A valine in a loop of the target, a lipocalin-like domain-containing protein from Allomuricauda, rests against two framework phenylalanines of the starting nanobody, whose CDR3 lies along nearby strands. All structures and binding effects here come from computation, with no experiment behind them.

Target: MKKISWALALLIMVTFAACSSDDGPASQNRNMKYELTGNYSGEITVIYSDEGGNQQIAETSSLPWSKSVTIDGDVPVVVLGVGNSVTNPGNEGETTVLKIYSGKRVVEESSVTAISDGYMNFSITYEFD

Starting nanobody: QVQLQESGGGLVQAGGSLRLTCALSERTSSFYSLGWFRQPPGKEREFVASLRWSDGSTHYTDSVKGRFTISRDNAENTLYLQMNSLKTEDTAVYYCAAQRVSIGLRGRVKLYWGQGTQVTVSS

Here is the predicted structure of the unmutated complex.
């Protein structure tokens, strides 16, 4: 617990220092959705931030996949990551598209293309203002 | 550095059995998933079996179901593949694999591979 807490606190403190000081009038919607689409045919290990900003692991063998999470107000950043699994990896050239929604709005989007042996390892992040 | 070393391969007649062993440099419980893959002659590496630490579930490719059993011994840092009723189509180099998931601001999935052990099934 102490080692994980210190590491997470250090990373969070760095991202807090990078945050803008301006607050806009528009509310940041903390009802988030993580979404995977694409044609990756294997099992995907998914890493995502939970309500308190702690990372959780899921597995999926079918796309699309999604997970909705309401993010606590003191969490400065969320992560969505994917990697191939040792269980039924996909094929070279197949893609996984990662999206993070804030409410109905896409706030981050990117993709990864698997290389030999279906290998992929990719993540995106979103910082709250 | 994570090290995986396979052993137990060899020449066996069809219908026979072999037990593959993967010695890991860390306890099996330090990995999210463990697995066996194989590369038949002239073909790409393919999934054979896996074991997920979180729930103990096992998964097998269809062609080995009922014949192969994946298991582990955490006290010995060892992953096993028991292969029964071997067929000539099971001829391949067999690799063990381990999956580590790192938690942090940049979540990461890392795979580690052994060097492989040859299994040859003669008719």
């Amino acid at each position: 617990m102490k080692k994980i807490s210190w590491a997470l606190a250090l990373l969070i403190m760095v991202t807090f220092a990078a945050c803008s000081s301006d607050d806009g009038p528009a509310s940041q919607n903390r009802n988030m959705k993580y979404e995977l689409t694409g044609n990756y045919s294997g099992e995907i290990t998914v890493i995502y931030s939970d309500e308190g900003g702690n990372q959780q692991i899921a597995e999926t063998s079918s796309l699309p996949w999604s997970k909705s999470v309401t993010i606590d107000g003191d969490v400065p950043v969320v992560v969505l990551g994917v990697g191939n699994s040792v269980t039924n990896p996909g094929n070279e050239g197949e893609t996984t598209v990662l999206k993070i929604y804030s409410g109905k709005r896409v706030v981050e989007e990117s993709s990864v293309t698997a290389i030999s042996d279906g290998y992929m390892n990719f993540s995106i992040t979103y910082e709250f203002d | 550095q994570v090290q995986l070393q396979e052993s137990g391969g060899g020449l066996v007649q069809a219908g026979g059995s072999l037990r593959l062993t993967c010695a890991l440099s860390e306890r099996t419980s330090s990995f999210y998933s463990l697995g066996w893959f194989r590369q038949p002659p002239g073909k790409e590496r393919e999934f054979v079996a896996s074991l997920r630490w979180s729930d103990g579930s096992t998964h097998y490719t269809d062609s080995v179901k009922g014949r192969f059993t994946i298991s582990r011994d955490n006290a010995e840092n060892t992953l096993y593949l028991q292969m029964n009723s071997l067929k000539t189509e099971d001829t391949a180099v067999y690799y063990c694999a381990a999956q580590r998931v790192s938690i942090g601001l940049r979540g990461r999935v890392k795979l580690y591979w052994g060097q492989g052990t040859q299994v040859t099934v003669s008719s």

Numbering is sequential along each chain, not an antibody scheme. Mutations are always in the nanobody, and their contact partners are in the target. The parent is the best design so far.

## Variant 1

What follows from Tyr32 to Trp, Ser33 to Asp, Arg108 to Tyr and Val109 to Ser? Tyr32 touches target Ile57 and hydrogen-bonds to Glu59, Val109 meets Thr45 and Gly83, and the others make only glancing contact.

Prediction: The set is damaging, with no reliable pose. Disturbing two established contacts may be responsible.

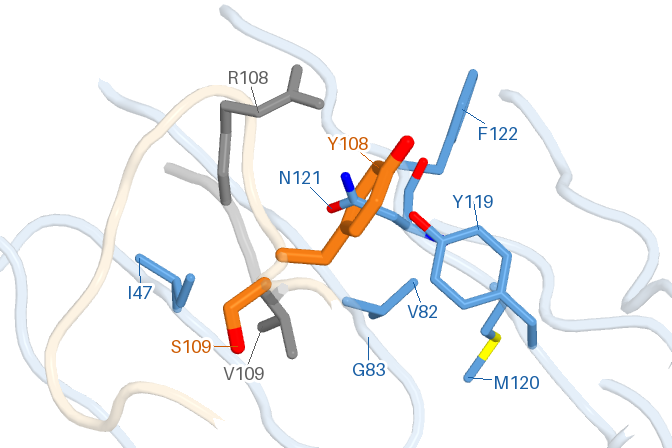
Val109 to Ser and Arg108 to Tyr near target Ile47 and Asn121, with old side chains gray, new ones orange and target residues blue. The close-ups each come from a single predicted structure, whose polar contacts are dashed; some don't hold up in repeat predictions, and the text doesn't count them.

## Variant 2

How do Gly107 to Phe and Leu111 to Phe fare in CDR3? Gly107 grazes target Ile47, Gln55, Val79 and Ser123, while Leu111 brushes Asn84 and Val86.

Prediction: The pair boosts binding and becomes the parent. Phe107 covers Ile47, Gly81 and Ser123, and Phe111 meets Asn84, Val86 and Tyr119. The rings probably fill vacant space.

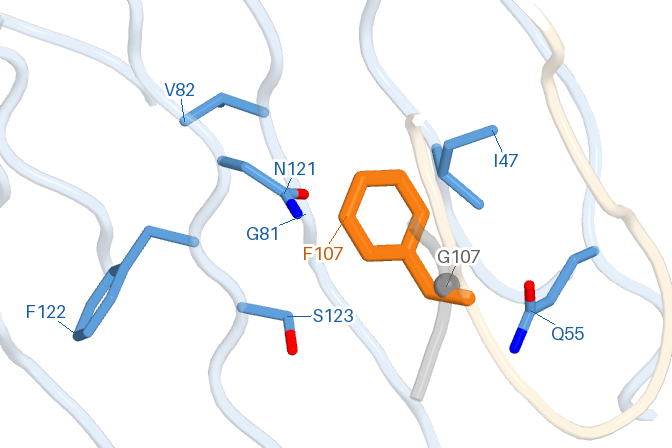
Gly107 to Phe beside target Ile47, Gly81 and Ser123.

## Variant 3

What about Leu34 to Ile and Gln99 to Ile? Leu34 skims target Val86, and Gln99 hydrogen-bonds to Thr45 and the Asn84 backbone.

Prediction: The calculation strongly disfavors them and finds no dependable pose. Isoleucine cannot make glutamine's side-chain hydrogen bonds, a plausible cause.

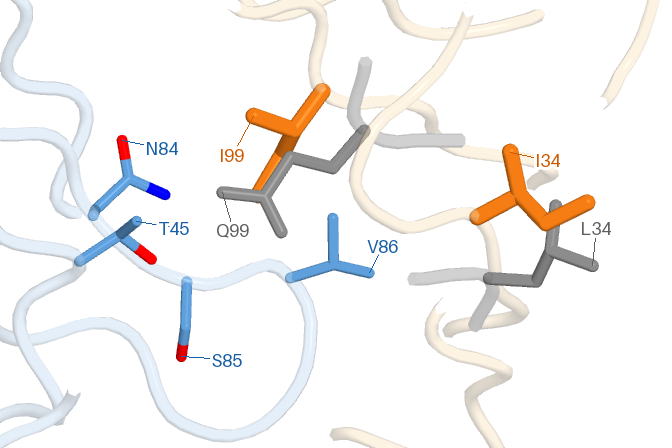
Gln99 to Ile and Leu34 to Ile near target Thr45, Asn84 and Val86.

## Variant 4

What do Ser50 to Arg, Gln99 to Ala and Arg106 to Leu do? Ser50, in CDR2, touches target Val86 and hydrogen-bonds to Thr87. Gln99 bridges Thr45 and Asn84, and Arg106 has no lasting partner.

Prediction: Binding is greatly diminished and the pose uncertain. Arginine may crowd the target loop, while alanine removes the polar bridge.

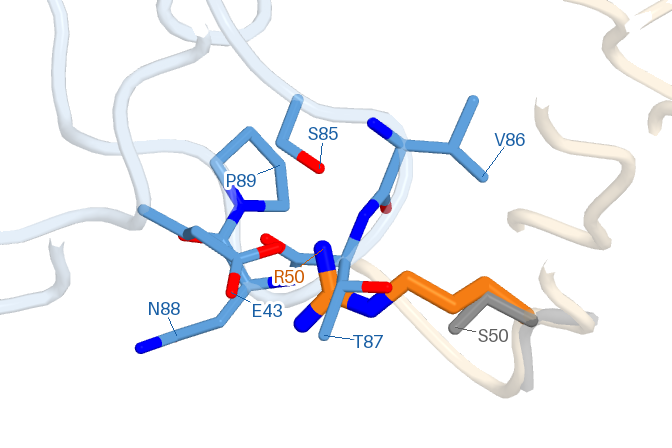
Ser50 to Arg beside target Val86 and Thr87.

## Variant 5

What happens with Val101 to Tyr and Val109 to Ser? Val101 lies on target Ile47 and Ile57. Val109 touches Gly83, and its backbone bonds to Asn121.

Prediction: This is a far poorer binder, without a convincing pose. Both strand-facing positions may prefer aliphatic side chains.

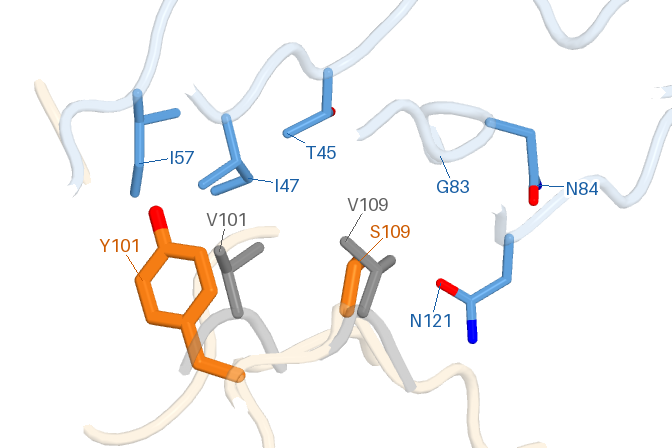
Val101 to Tyr and Val109 to Ser near target Ile47, Ile57 and Gly83.

## Variant 6

How does the target take Ile103 to Leu, Val109 to Ile and Lys110 to Leu? Ile103 touches target Ile57, Val109 sits on Gly83, and Lys110 lacks a steady contact.

Prediction: The trio is advantageous and is carried forward. Leu103 meets Ile47 and Gln55, Ile109 adds Thr45, Ile47 and Val82, and Leu110 remains unengaged. Broader nonpolar packing likely helps.

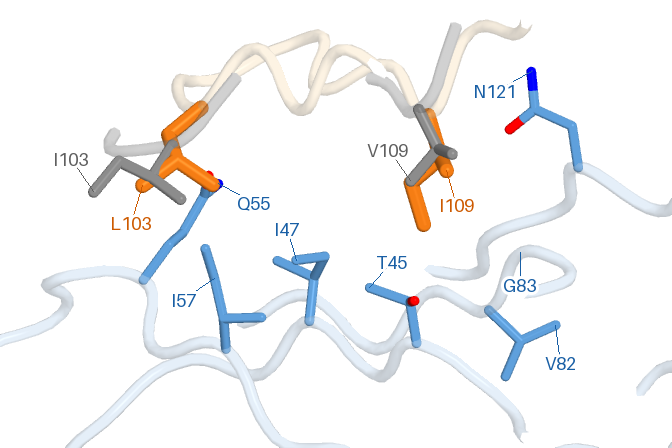
Val109 to Ile and Ile103 to Leu near target Thr45, Ile47 and Gln55.

## Variant 7

What comes of Ser50 to Leu, His59 to Tyr and Gln99 to Leu? Ser50 and His59 both contact target Thr87, and Gln99 holds Thr45 and Asn84.

Prediction: They are severely damaging, leaving the pose unresolved. The leucines sacrifice side-chain hydrogen bonds at two positions, which may explain it.

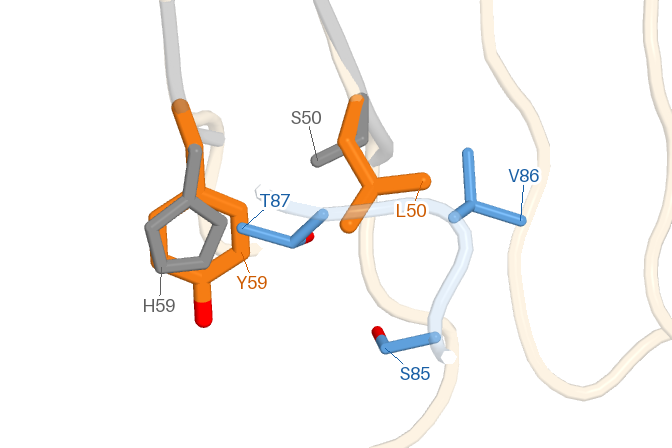
Ser50 to Leu and His59 to Tyr beside target Val86 and Thr87.

## Variant 8

Where do Leu34 to Ile, Leu105 to Thr and Ile109 to Tyr lead? The leucines graze target Val86 and Gln55 respectively, while Ile109 nestles against Thr45, Ile47, Val82 and Gly83.

Prediction: Binding falls sharply, and no trustworthy pose emerges. Ile109 has the most packing to lose, though its role is not isolated.

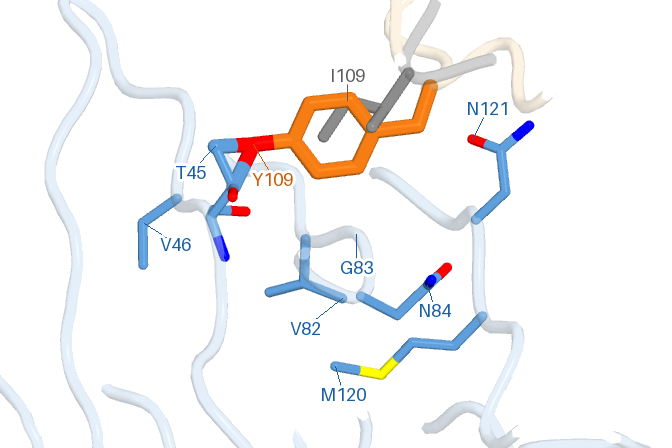
Ile109 to Tyr near target Thr45, Val82 and Gly83.

## Variant 9

What is the effect of Ser33 to Ala and Arg52 to Tyr? Ser33 touches target Val86, and Arg52 forms salt bridges with Glu43 and Glu59.

Prediction: The calculation favors this pair, making it the parent. Ala33 stays on Val86, and Tyr52 trades the salt bridges for a hydrogen bond to Thr87. The contacts alone do not explain the gain.

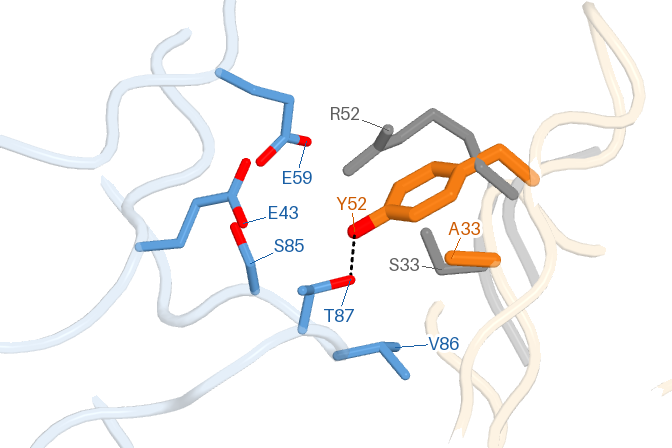
Arg52 to Tyr and Ser33 to Ala near target Glu43, Glu59, Val86 and Thr87.

## Variant 10

How do Phe107 to Ser and Phe111 to Leu compare? Phe107 spans target Ile47, Val79, Gly81 and Ser123, and Phe111 touches Asn84, Val86 and Tyr119.

Prediction: A much poorer binder results. Ser107 keeps Ile47 and hydrogen-bonds to Gln55 and Ser123, while Leu111 retains only Tyr119. The new bonds apparently cannot repay the lost packing.

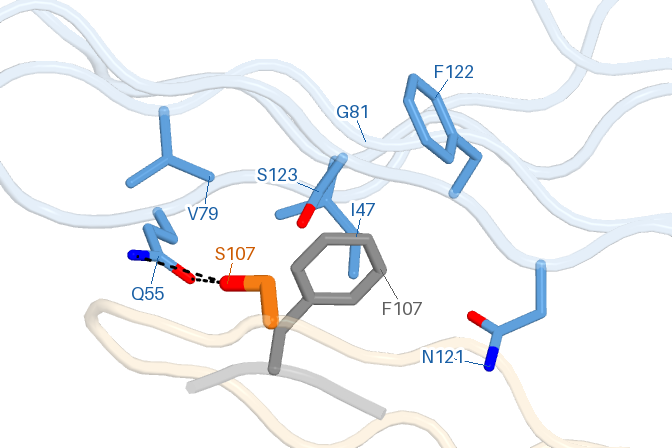
Phe107 to Ser beside target Ile47, Gln55 and Ser123.

## Variant 11

What follows from Val101 to Ile, Leu105 to Phe, Arg106 to Pro and Arg108 to Tyr? Val101 touches target Ile57, and the rest have no consistent partners.

Prediction: This better binder becomes the parent. Ile101 keeps Ile57, Phe105 reaches Val77 and Val79, and Tyr108 finds Leu11. Added hydrophobic contact is the likely benefit. Pro106 makes no steady contact but might stiffen CDR3.

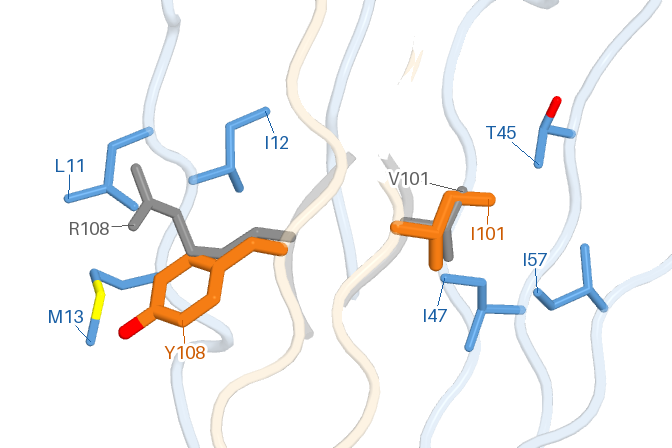
Val101 to Ile and Arg108 to Tyr near target Ile57 and Leu11.

## Variant 12

What about Tyr32 to Phe and Phe107 to Ile? Tyr32 hydrogen-bonds to target Glu59, and Phe107 stretches across Ile47, Gln55, Val79, Gly81 and Ser123.

Prediction: The pair is heavily disfavored, with no credible pose. Losing the hydroxyl at 32 or the flat ring at 107 could each matter.

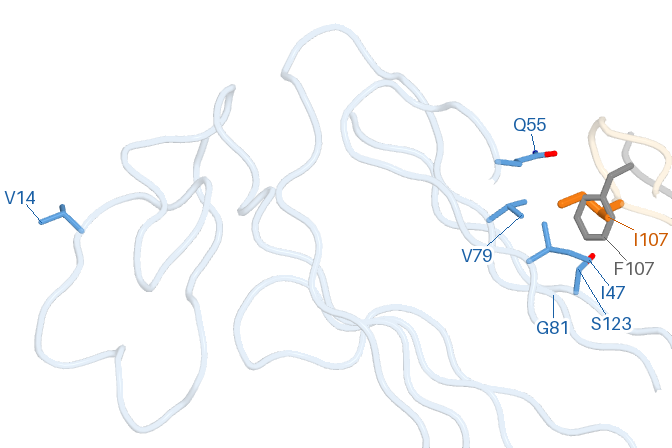
Phe107 to Ile near target Ile47, Val79 and Gly81.

## Variant 13

What happens with Tyr32 to Asp, Tyr52 to Arg, Phe107 to Ser and Ile109 to Phe? The tyrosines bond to target Glu59 and Thr87 respectively, and Phe107 and Ile109 share Ile47.

Prediction: The combination is very damaging. The pose shifts, Asp32 disengages, Ser107 covers less, and nanobody Gln99 loses Thr45. These losses seem to outweigh Arg52's restored salt bridges and Phe109's wider packing.

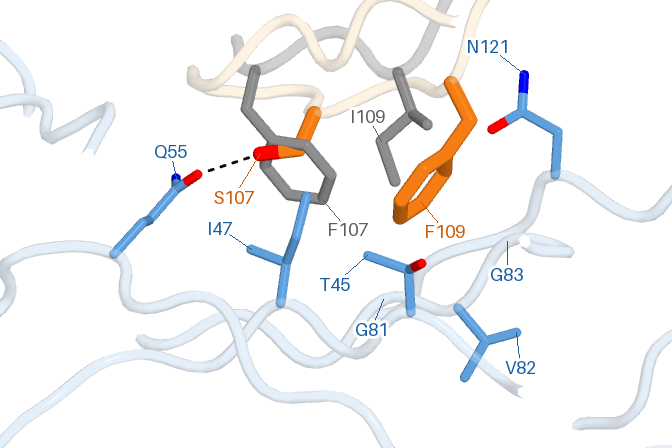
Ile109 to Phe and Phe107 to Ser near target Thr45, Ile47 and Gln55.

## Variant 14

How do Leu103 to Gly, Phe105 to Val, Phe107 to Gly and Phe111 to Leu fare? The first three cover target strands around Ile47, Gln55 and Val79, and Phe111 touches Val86.

Prediction: They diminish binding greatly. The nanobody shifts, the glycines give up their packing, Val105 keeps only Val77, and Leu111 moves to Tyr119. Reduced nonpolar coverage probably accounts for the drop.

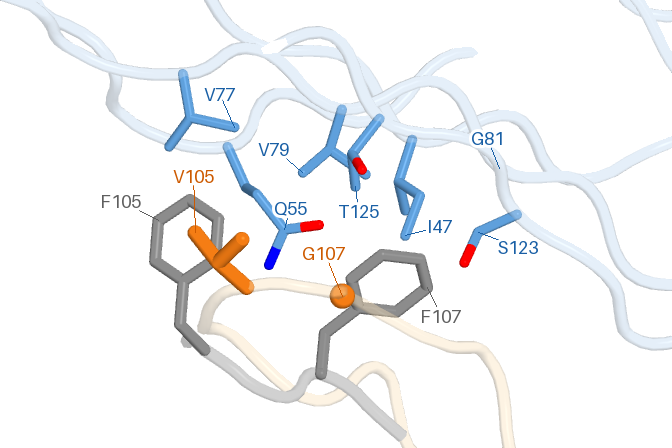
Phe107 to Gly and Phe105 to Val near target Ile47, Val77 and Val79.

## Variant 15

What do Tyr32 to Lys, Tyr52 to Trp, His59 to Asn and Phe111 to Thr bring? Tyr32 contacts target Ile57 and Glu59, Tyr52 and His59 meet Thr87, and Phe111 rests on Val86.

Prediction: The calculation strongly disfavors the set. In a shifted pose, Lys32 pairs with Glu59, and Trp52 and Asn59 contact Thr87. However, nanobody Ala33, Phe47 and Thr111 no longer pack on Val86, which may be the greater cost.

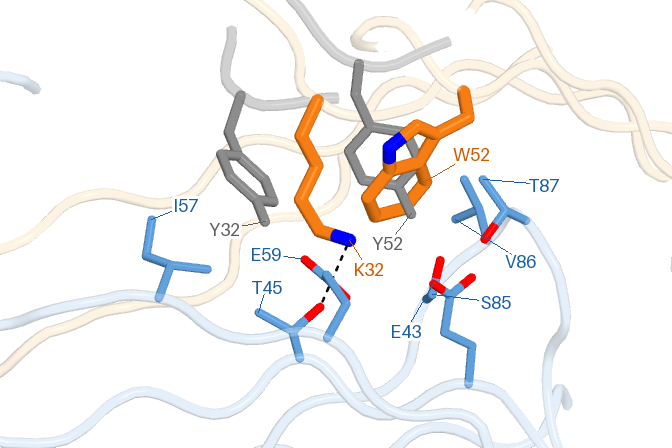
Tyr32 to Lys and Tyr52 to Trp near target Thr45, Glu59 and Thr87.

## What the target wants

Variant 11, which also carries the mutations of variants 2, 6 and 9, is the best design and a far better predicted binder than the start.

Final nanobody: QVQLQESGGGLVQAGGSLRLTCALSERTSSFYALGWFRQPPGKEREFVASLYWSDGSTHYTDSVKGRFTISRDNAENTLYLQMNSLKTEDTAVYYCAAQRISLGFPFYILFYWGQGTQVTVSS

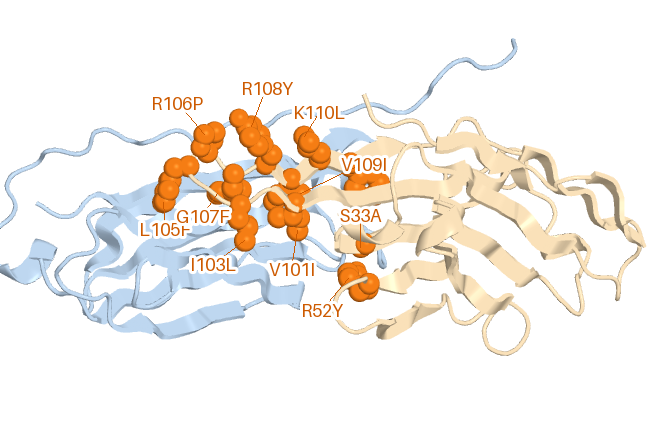
The final complex, with the target pale blue, the nanobody pale orange and side chains that differ from the start as orange spheres.

The predictions favor nonpolar coverage of the target strands around Ile47, Ile57 and Val79, supplied by aliphatic nanobody residues at 101, 103 and 109 and phenylalanines at 105 and 107. They also favor enclosing target Val86 with nanobody Ala33, Phe37, Phe47 and Phe111.

The preferred polar contacts run from nanobody Tyr32 to target Glu59, from Ser50 and Tyr52 to Thr87, and from Gln99 to Thr45 and Asn84.

Because mutations came in groups, individual preferences remain inferences. Still, the predictions argue against shrinking Phe107 or Phe111, enlarging Ser50, replacing Tyr32 or Gln99, and exchanging broad packing for extra hydrogen bonds or salt bridges.